The target is a protein from the archaeon Candidatus Nitrosarchaeum limnium, annotated as containing an Activator of Hsp90 ATPase homologue 1/2-like C-terminal domain. The binder is a 78-residue minibinder.

Target sequence, possibly a single domain of the protein: MKNELTVRKTVKISANASKVWDAITNPKVIKKYLFGTKVISTWKVGSEIIFEGNWEGKKFRDKGIIEKIEIQKLFQYTYWSIFSGMEDKKENYSLVTFELSGDDKTTKLTVSQKGFADKASQEHSDKGWRTVLQKIKVLLEE

Starting binder: NETEEELKERYKNRIYYLIREALKLPEGDPERLKKFDEVFELSKKLGASIMDLMAATFVEAQGGDPDDPEVYADVETN

Computed backbone of the complex, before any changes:
């Protein structure tokens, strides 16, 4: 039986879906919680999404393809990191999904990711998402 | 005879150690950059993403333990 390696993390944010959606799709906001990372995208299904920056002396340019956008509900993209040690091939991309639900005062933001090559990469991503989600919550609840 | 899982755990622990030691040095210090060079090489062996490394460094810079679940009290696993 195949064992599918995934991450699924949820945070509740005292902000409406419009504000949370802005936080995950606005490069100016993303830069604040994603450690200065510059995001470049046309925000259209089928187009690229690029994550780039310079960190501790290394330039990085991670990338993916936007698979789904449902305004204030769902945002999904494929993802490959130059730091993964894997070739830039379609089969080496993971799939990241953001889901929003809630009411006009509180948004439940869920991130999930699947397609990890092994358990170690799943565990590292799990910790990364915990940190990022907490930073988004703190930023939006200031 | 170290298992694959044990080897990857050892690489992870080495990464965290190097990050902690690098953070004791000022930005741009050649020794700091050398330590991060090793972090980058180890990350390839673990499949760690750039987000994972930056997140771990952020937690370490605040004096936290990236493996301590209390650091992430507001985030739930579903």
């Amino acid at each position: 039986m195949k064992n599918e390696l995934t991450v699924r993390k949820t945070v509740k944010i005292s902000a409406n879906a419009s504000k949370v959606w802005d936080a995950i799709t606005n490069p100016k906001v993303i830069k604040k919680y994603l450690f200065g990372t510059k995001v470049i995208s046309t925000w259209k299904v089928g187009s690229e999404i690029i994550f780039e920056g310079n960190w501790e002396g290394k330039k990085f340019r991670d990338k993916g393809i936007i698979e789904k956008i449902e305004i204030q509900k769902l945002f999904q993209y494929t993802y490959w990191s130059i730091f993964s040690g894997m070739e830039d091939k379609k089969e080496n991309y993971s799939l990241v999904t953001f889901e929003l639900s809630g009411d006009d005062k509180t948004t439940k933001l869920t991130v999930s990711q699947k397609g990890f090559a092994d358990k170690a990469s799943q565990e590292h991503s799990d910790k990364g998402w915990r940190t990022v989600l907490q930073k988004i919550k703190v930023l939006l609840e200031e | 005879n170290e298992t694959e899982e044990e080897l990857k755990e050892r690489y992870k622990n080495r990464i965290y150690y190097l990050i902690r030691e690098a953070l004791k040095l000022p930005e741009g210090d050649p020794e700091r950059l050398k330590k991060f060079d090793e972090v980058f090489e180890l990350s390839k062996k673990l499949g760690a993403s750039i987000m994972d490394l930056m997140a771990a460094t952020f937690v370490e810079a605040q004096g936290g333990d990236p493996d301590d679940p209390e650091v992430y009290a507001d985030v739930e696993t579903n």

The site includes an aromatic patch (target Phe35, Trp55, Phe60 and Phe83), a helix bearing target His124 through Lys135, and a strand at target Arg8 to Thr10. The binder's second and third helices meet the patch, and its tail reaches the strand. All structures and changes in binding described here are computed, and none is measured.

## Design 1

The binder takes valine in place of Thr57, which rests on target Trp55, and tyrosine in place of Asp74, which lies against target Lys137. Assuming it acquires both, the complex is predicted to be about as stable as before. Val57, similar in shape to threonine, keeps the same contact, and Tyr74 adds target Gln134 without evident benefit. The starting binder remains the running best.

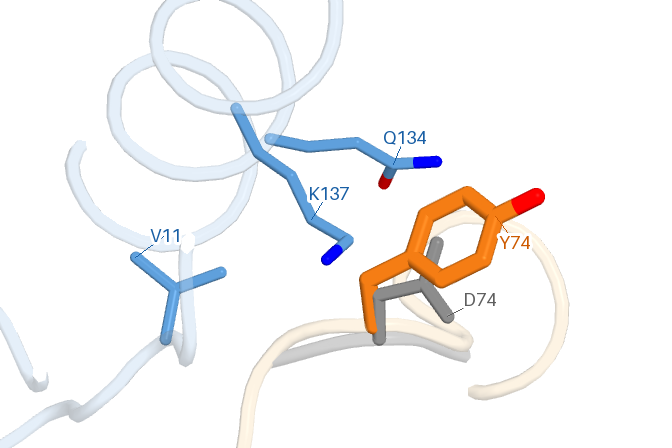
Tyrosine in place of Asp74 near target Gln134 and Lys137, with the old side chain gray, the new one orange and target residues blue. These views use one predicted model apiece and draw its polar contacts as dashes; the discussion ignores those that don't recur across predictions.

## Design 2

Proline goes in place of Arg32, which forms a salt bridge with target Glu56, and asparagine in place of Gly47, which grazes target Ser84 and Ser121. Phenylalanine in place of Leu53 and valine in place of Thr57 alter two contacts with target Trp55. The predicted binding outlook is strongly negative. The binder cannot be placed reliably, so no contacts explain this. Proline may disrupt the second helix, but any share of the blame is a guess.

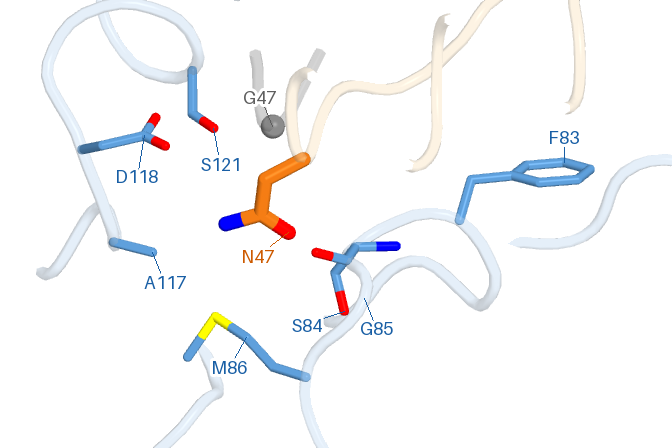
Asparagine in place of Gly47, near target Phe83, Ser84 and Ser121.

## Design 3

This variant has glutamate in place of Lys44, phenylalanine in place of Leu46, glutamate in place of Pro66 and serine in place of Asp74. Lys44 skims target Phe83 and Ser84, Leu46 meets target His124, Pro66 has no lasting partner, and Asp74 meets target Lys137. Its predicted binding is weaker than that of the running best. The binder shifts, and Ser74 now hydrogen-bonds to target Arg8 and Thr10. Phe46 loses hold of the target and binder Tyr72 leaves the target helix, which may outweigh those bonds.

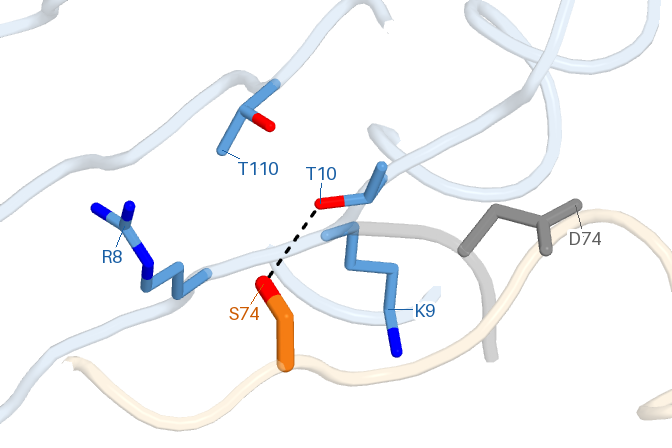
Serine in place of Asp74 by target Arg8 and Thr10, with the old binder overlaid on the new pose.

## Design 4

The one mutation is aspartate in place of Glu76, whose backbone hydrogen-bonds to that of target Thr10. Carrying it, the binder is expected to bind like the running best. The bond survives, as suits a contact that does not use the side chain.

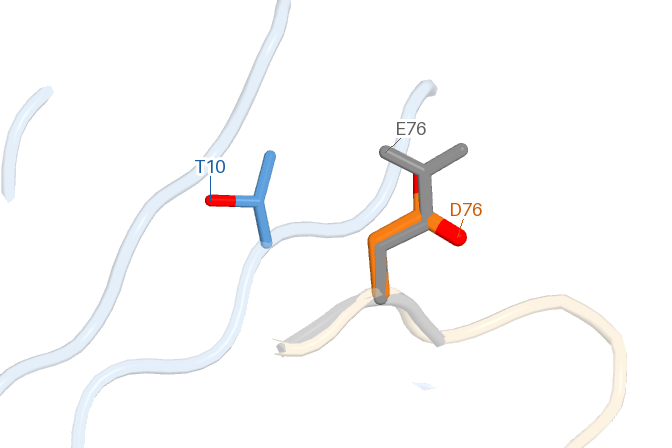
Aspartate in place of Glu76, beside target Thr10.

## Design 5

The binder takes valine in place of Phe36, glutamate in place of Asp37, glutamine in place of Lys44 and proline in place of Asp52. Phe36 covers target Trp55 and Glu56, Asp37 has no regular partner, Lys44 skims target Phe83 and Ser84, and Asp52 meets target His124. With these, the modelled complex is less stable. Glu37 gains a salt bridge to target Lys58, while Val36 and Pro52 keep the old partners. A smaller side chain on the tryptophan, or proline in the third helix, could account for the loss.

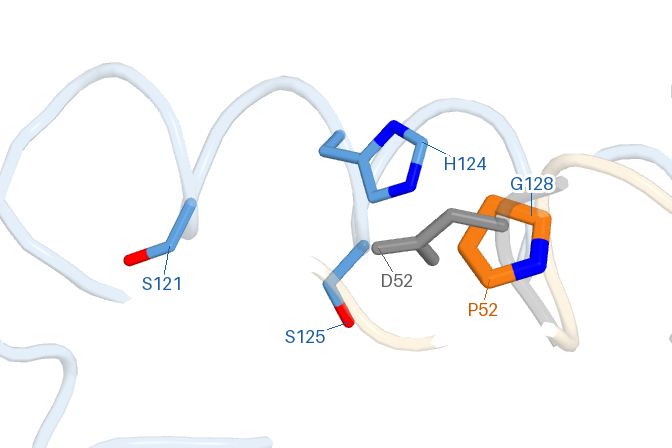
Proline in place of Asp52, near target His124 and Ser125.

## Design 6

Histidine goes in place of Asp52, which sits against target His124. The computed binding outlook is neutral. His52 hydrogen-bonds to that residue's backbone and reaches target Lys127, but these additions may only make up for removing an acid near the lysine.

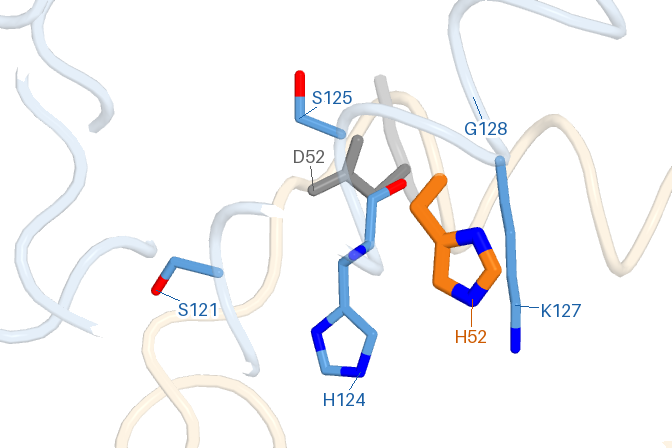
Histidine in place of Asp52, near target His124 and Lys127.

## Design 7

This variant has methionine in place of Ala48, a loop residue touching target His124. Its predicted binding is stronger than that of the running best. The longer, flexible side chain probably covers more of the same histidine ring. Elsewhere, binder Val39 reaches target Trp55, and binder Thr57 trades packing on it for a hydrogen bond. This design becomes the running best.

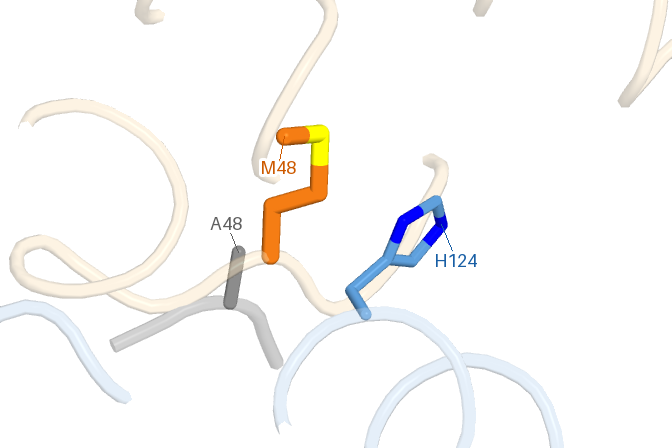
Methionine in place of Ala48, against target His124.

## Design 8

The mutations are arginine in place of Met51, which lies on target Trp129, and glycine in place of Asp74, now packed against target Gln134 and Lys137 and hydrogen-bonded to the former. Carrying both, the binder is predicted to bind far better than the running best. Arg51 contacts target Leu34, Tyr79 and Trp129, an aromatic-rich pocket that plausibly suits its long chain and flat, charged tip. Gly74 makes little contact but may free the tail to settle. Their separate shares are unknown, and both carry forward.

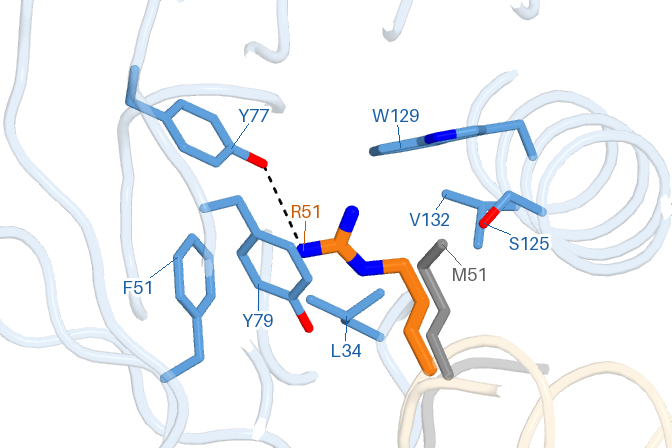
Arginine in place of Met51, among target Leu34, Tyr77, Tyr79 and Trp129.

## Design 9

The binder takes arginine in place of Tyr72, which rests on target Lys127 and Arg130. Assuming this mutation, the complex is expected to be less stable. Arg72 keeps only the target arginine, bringing two positive charges together. Repulsion and the lost packing on the lysine are likely causes.

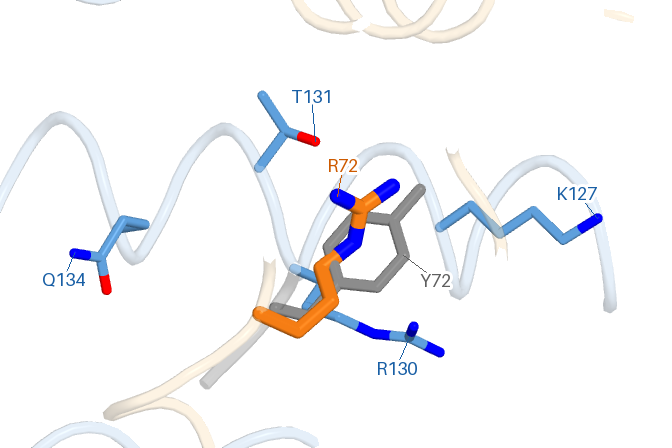
Arginine in place of Tyr72, near target Lys127 and Arg130.

## Design 10

Leucine goes in place of Arg51 in the pocket, and serine in place of Thr57 on target Trp55. Tyrosine goes in place of Phe58, which meets target Phe35, Thr131 and Lys135, and asparagine in place of Tyr72, on target Lys127 and Arg130. The predicted binding outlook is negative. Ser57 and Tyr58 keep their partners, but Leu51 retains only target Leu34, and Asn72 leaves the lysine while bonding to target Thr131. The less completely filled pocket is one plausible cause.

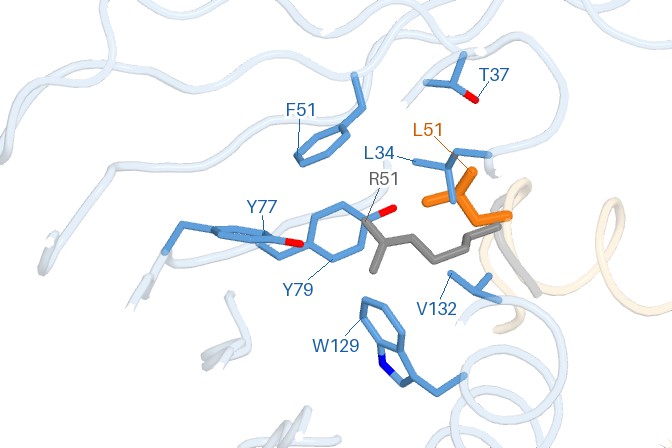
Leucine in place of Arg51, near target Leu34, Tyr79 and Trp129.

## Design 11

This variant has tyrosine in place of Met48, on target His124, and tyrosine in place of Glu76, backbone-bonded to target Thr10. Its modelled binding is weaker than that of the running best. Both rings keep the old contacts and add packing, Tyr48 on target Ser121 and Tyr76 on target Thr10. Binder Lys12 loses target His124, but the contacts offer no clear explanation.

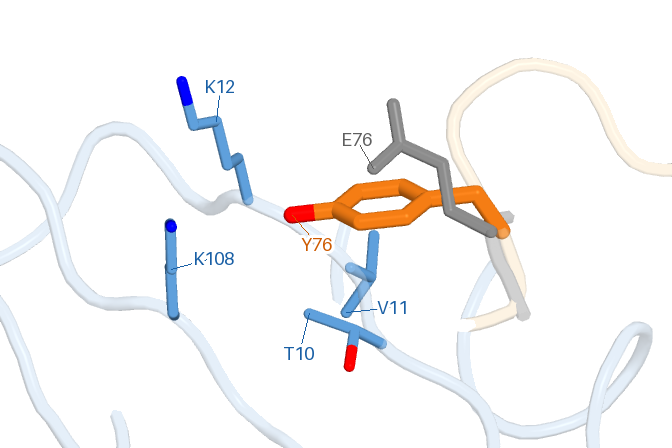
Tyrosine in place of Glu76, near target Thr10 and Val11.

## Design 12

The one mutation is phenylalanine in place of Arg51, which touches target Leu34, Tyr79 and Trp129. Carrying it, the binder is predicted to bind worse than the running best. Phe51 picks up target Gly128 and Val132 but misses target Tyr79. This isolates position 51 and suggests that the pocket rewards arginine's reach and polar tip over hydrophobic bulk.

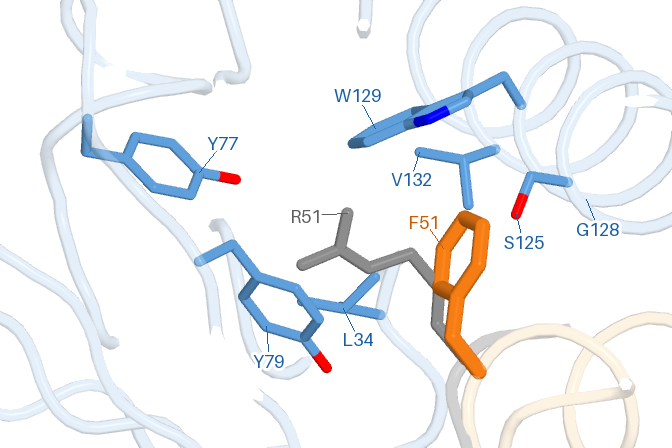
Phenylalanine in place of Arg51, near target Leu34, Tyr79, Trp129 and Val132.

## Design 13

The binder takes glycine in place of Phe36, phenylalanine in place of Val59, glutamate in place of Asp67 and tryptophan in place of Tyr72. Phe36 covers target Trp55 and Glu56, Val59 grazes target Thr131, Asp67 pairs with target Lys127, and Tyr72 lies on that lysine and target Arg130. With these, the computed complex is much less stable. Gly36 hardly reaches the target, Phe59 and Glu67 find no stable partner, and Trp72 keeps only the arginine. Binder Phe40 also leaves target Trp55, so uncovering both the tryptophan and the lysine probably contributes.

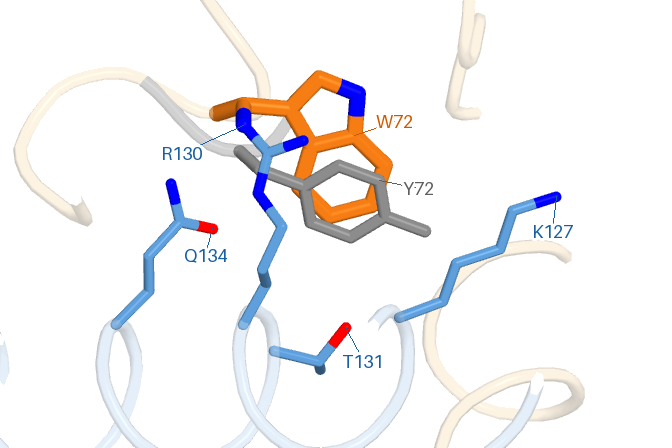
Tryptophan in place of Tyr72, near target Lys127 and Arg130.

## Design 14

Asparagine goes in place of Leu53, which sits against target Trp55. The predicted binding outlook is strongly negative. Asn53 still touches the tryptophan and even hydrogen-bonds to target His124. Burying an amide against an aromatic ring likely costs more than that bond returns, and asparagine also favors helices less than leucine does.

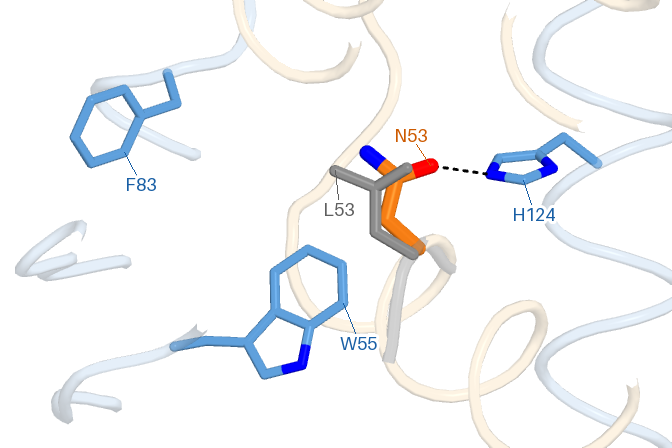
Asparagine in place of Leu53, among target Trp55, Phe83 and His124.

## Design 15

This variant has methionine in place of Ile15, alanine in place of Ile50, aspartate in place of Pro69 and lysine in place of Ala73. Ile15 has no lasting target contact, Ile50 meets target Trp55, Phe60 and Phe83, Pro69 brushes target Arg130, and Ala73 bonds to target Gln134 through its backbone. Its predicted binding is stronger than that of the running best.

Ala50 gives up the tryptophan but gains a backbone hydrogen bond to target Ser81, perhaps by letting the helix sit closer. Asp69 forms a salt bridge with target Arg130, Lys73 keeps the backbone bond, and Met15 just reaches target His124. No mutation can be credited alone, and all four enter the running best.

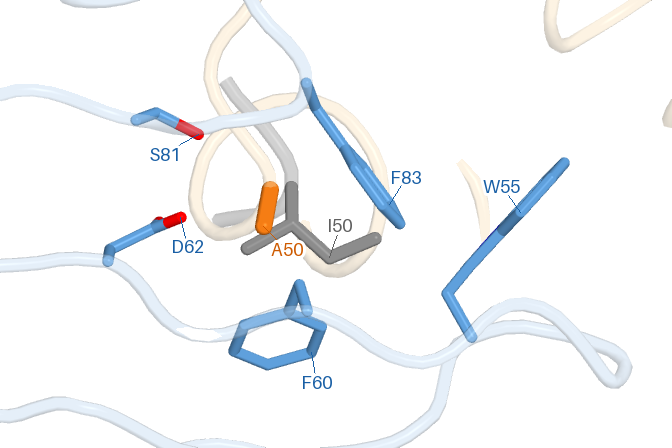
Alanine in place of Ile50, near target Phe60, Ser81 and Phe83.

## Design 16

The mutations are glycine in place of Arg51, which fills the pocket and now hydrogen-bonds to target Tyr77, and glutamine in place of Val75, which nestles among target Lys9, Val11, Arg130 and Leu133. Carrying both, the binder is expected to bind worse than the running best. Gly51 leaves the pocket nearly empty and Gln75 makes no lasting contact. Either loss could be responsible.

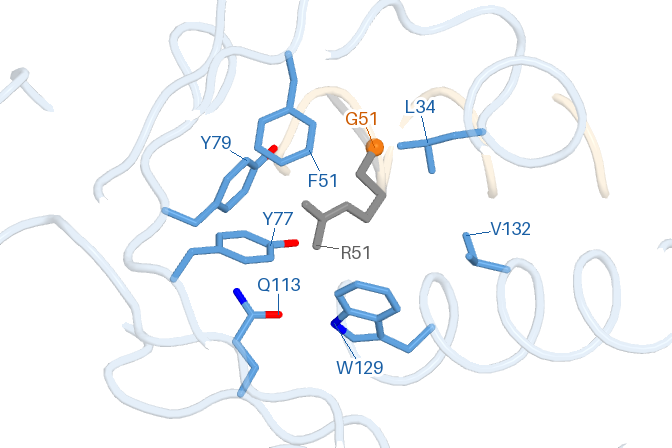
Glycine in place of Arg51, near target Tyr77, Tyr79 and Trp129.

## Design 17

The binder takes leucine in place of Phe36, on target Trp55 and Glu56, and asparagine in place of Asp52, on target His124 and Ser125. It also takes histidine in place of Val75, tucked against target Val11 and Leu133, and tyrosine in place of Asn78, hydrogen-bonded to target Arg8 and Thr10. Assuming these mutations, the complex is predicted to be less stable. Leu36 and Asn52 keep their partners, but His75 and Tyr78 both disengage, which points to a loosened tail.

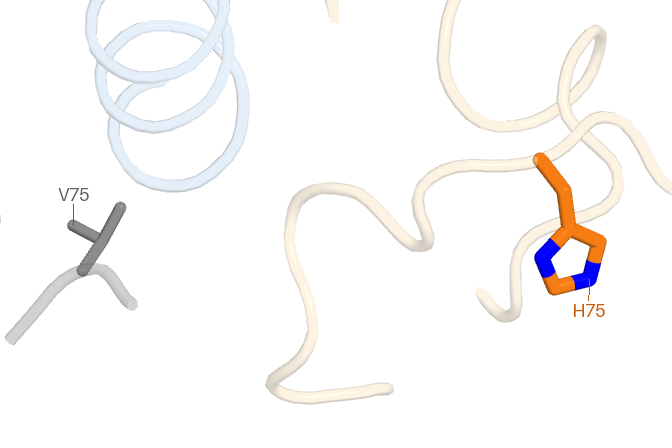
Histidine in place of Val75, with the old binder overlaid on the new pose and no target residue near enough to draw.

## Design 18

Glutamate goes in place of Asp37, now paired with target Lys58, and serine in place of Thr77, hydrogen-bonded to target Lys9. The modelled binding outlook is neutral. Both interactions persist, probably because the acid and the hydroxyl are preserved. The running best is unchanged.

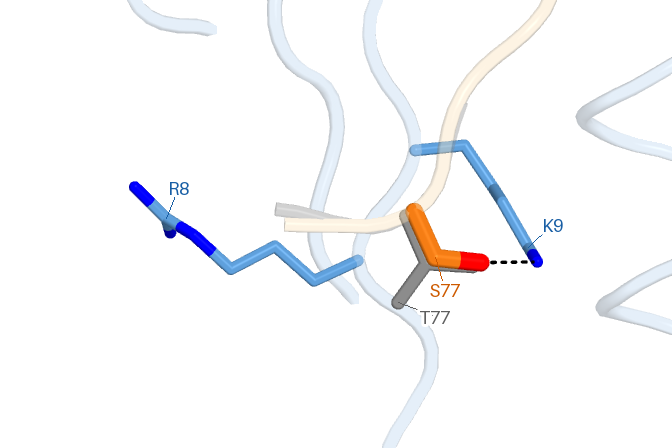
Serine in place of Thr77, beside target Arg8 and Lys9.

## Design 19

This variant has asparagine in place of Lys12, histidine in place of Ala55, aspartate in place of Val75 and leucine in place of Glu76. Lys12 lies on target His124 near target Lys127, and Ala55 fits against target Phe35, Gly128 and Thr131. Val75 occupies its hydrophobic niche, and Glu76 pairs with the target Thr10 backbone. Predicted binding is weaker than that of the running best. Asn12 gains hydrogen bonds and His55 reaches target Trp129, but binder Arg51 loses target Leu34, and Asp75 and Leu76 both come away. Crowding near the pocket and a released tail are plausible causes.

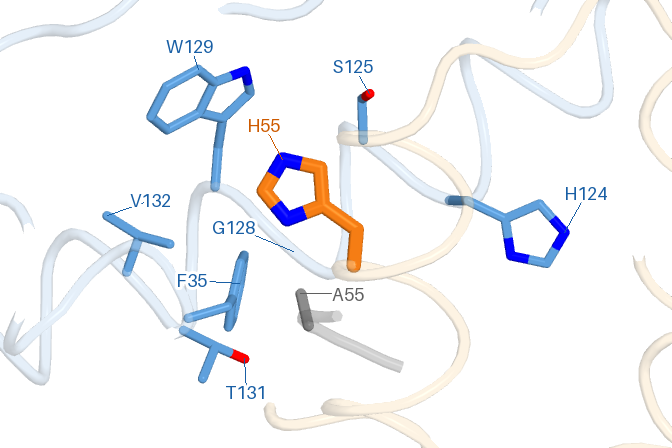
Histidine in place of Ala55, near target Phe35, Gly128 and Trp129.

## The resulting binder

The best overall is design 15, which includes the mutations of designs 7 and 8. It is predicted to bind far better than the starting binder, with a confidently modelled interface.

Final sequence: NETEEELKERYKNRMYYLIREALKLPEGDPERLKKFDEVFELSKKLGMSARDLMAATFVEAQGGDPDDDEVYKGVETN

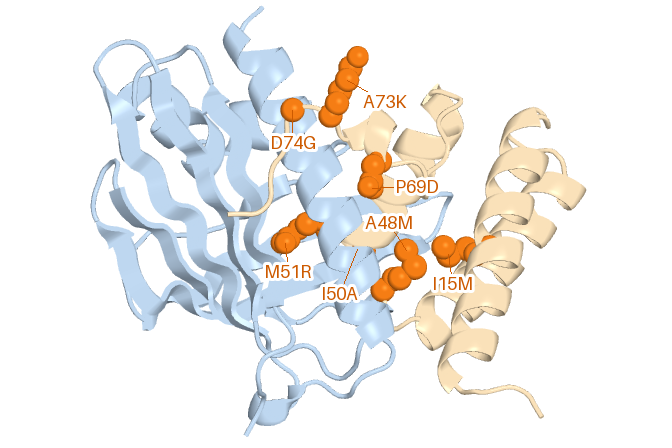
The final complex, with the target pale blue, the binder pale orange and side chains that differ from the start as orange spheres.

## What the target wants

The predictions favor arginine at binder position 51, reaching target Tyr77, Tyr79 and Trp129, and methionine at 48, against target His124. They favor nonpolar cover for the target's aromatic patch, above all from Leu53, supported by Phe36 and Phe40. Binder Met54 and Phe58 also line the patch, though neither is mutated on its own. Alanine at 50 and glycine at 74 accompany predicted gains, each alongside other mutations.

Along the target helix, the favored arrangement is binder Tyr72 across target Lys127 and Arg130, with binder Asp67 and Asp69 balancing their charges. Binder Val75 appears to anchor the tail on the target strand, while conservative swaps at 37, 76 and 77 are tolerated.

The predictions argue against asparagine at 53, phenylalanine at 51 and arginine at 72. Less directly, they discourage shrinking position 36, putting polar residues at 75 and placing proline in the binding helices. An extra hydrogen bond is not expected to repay the loss of good hydrophobic packing.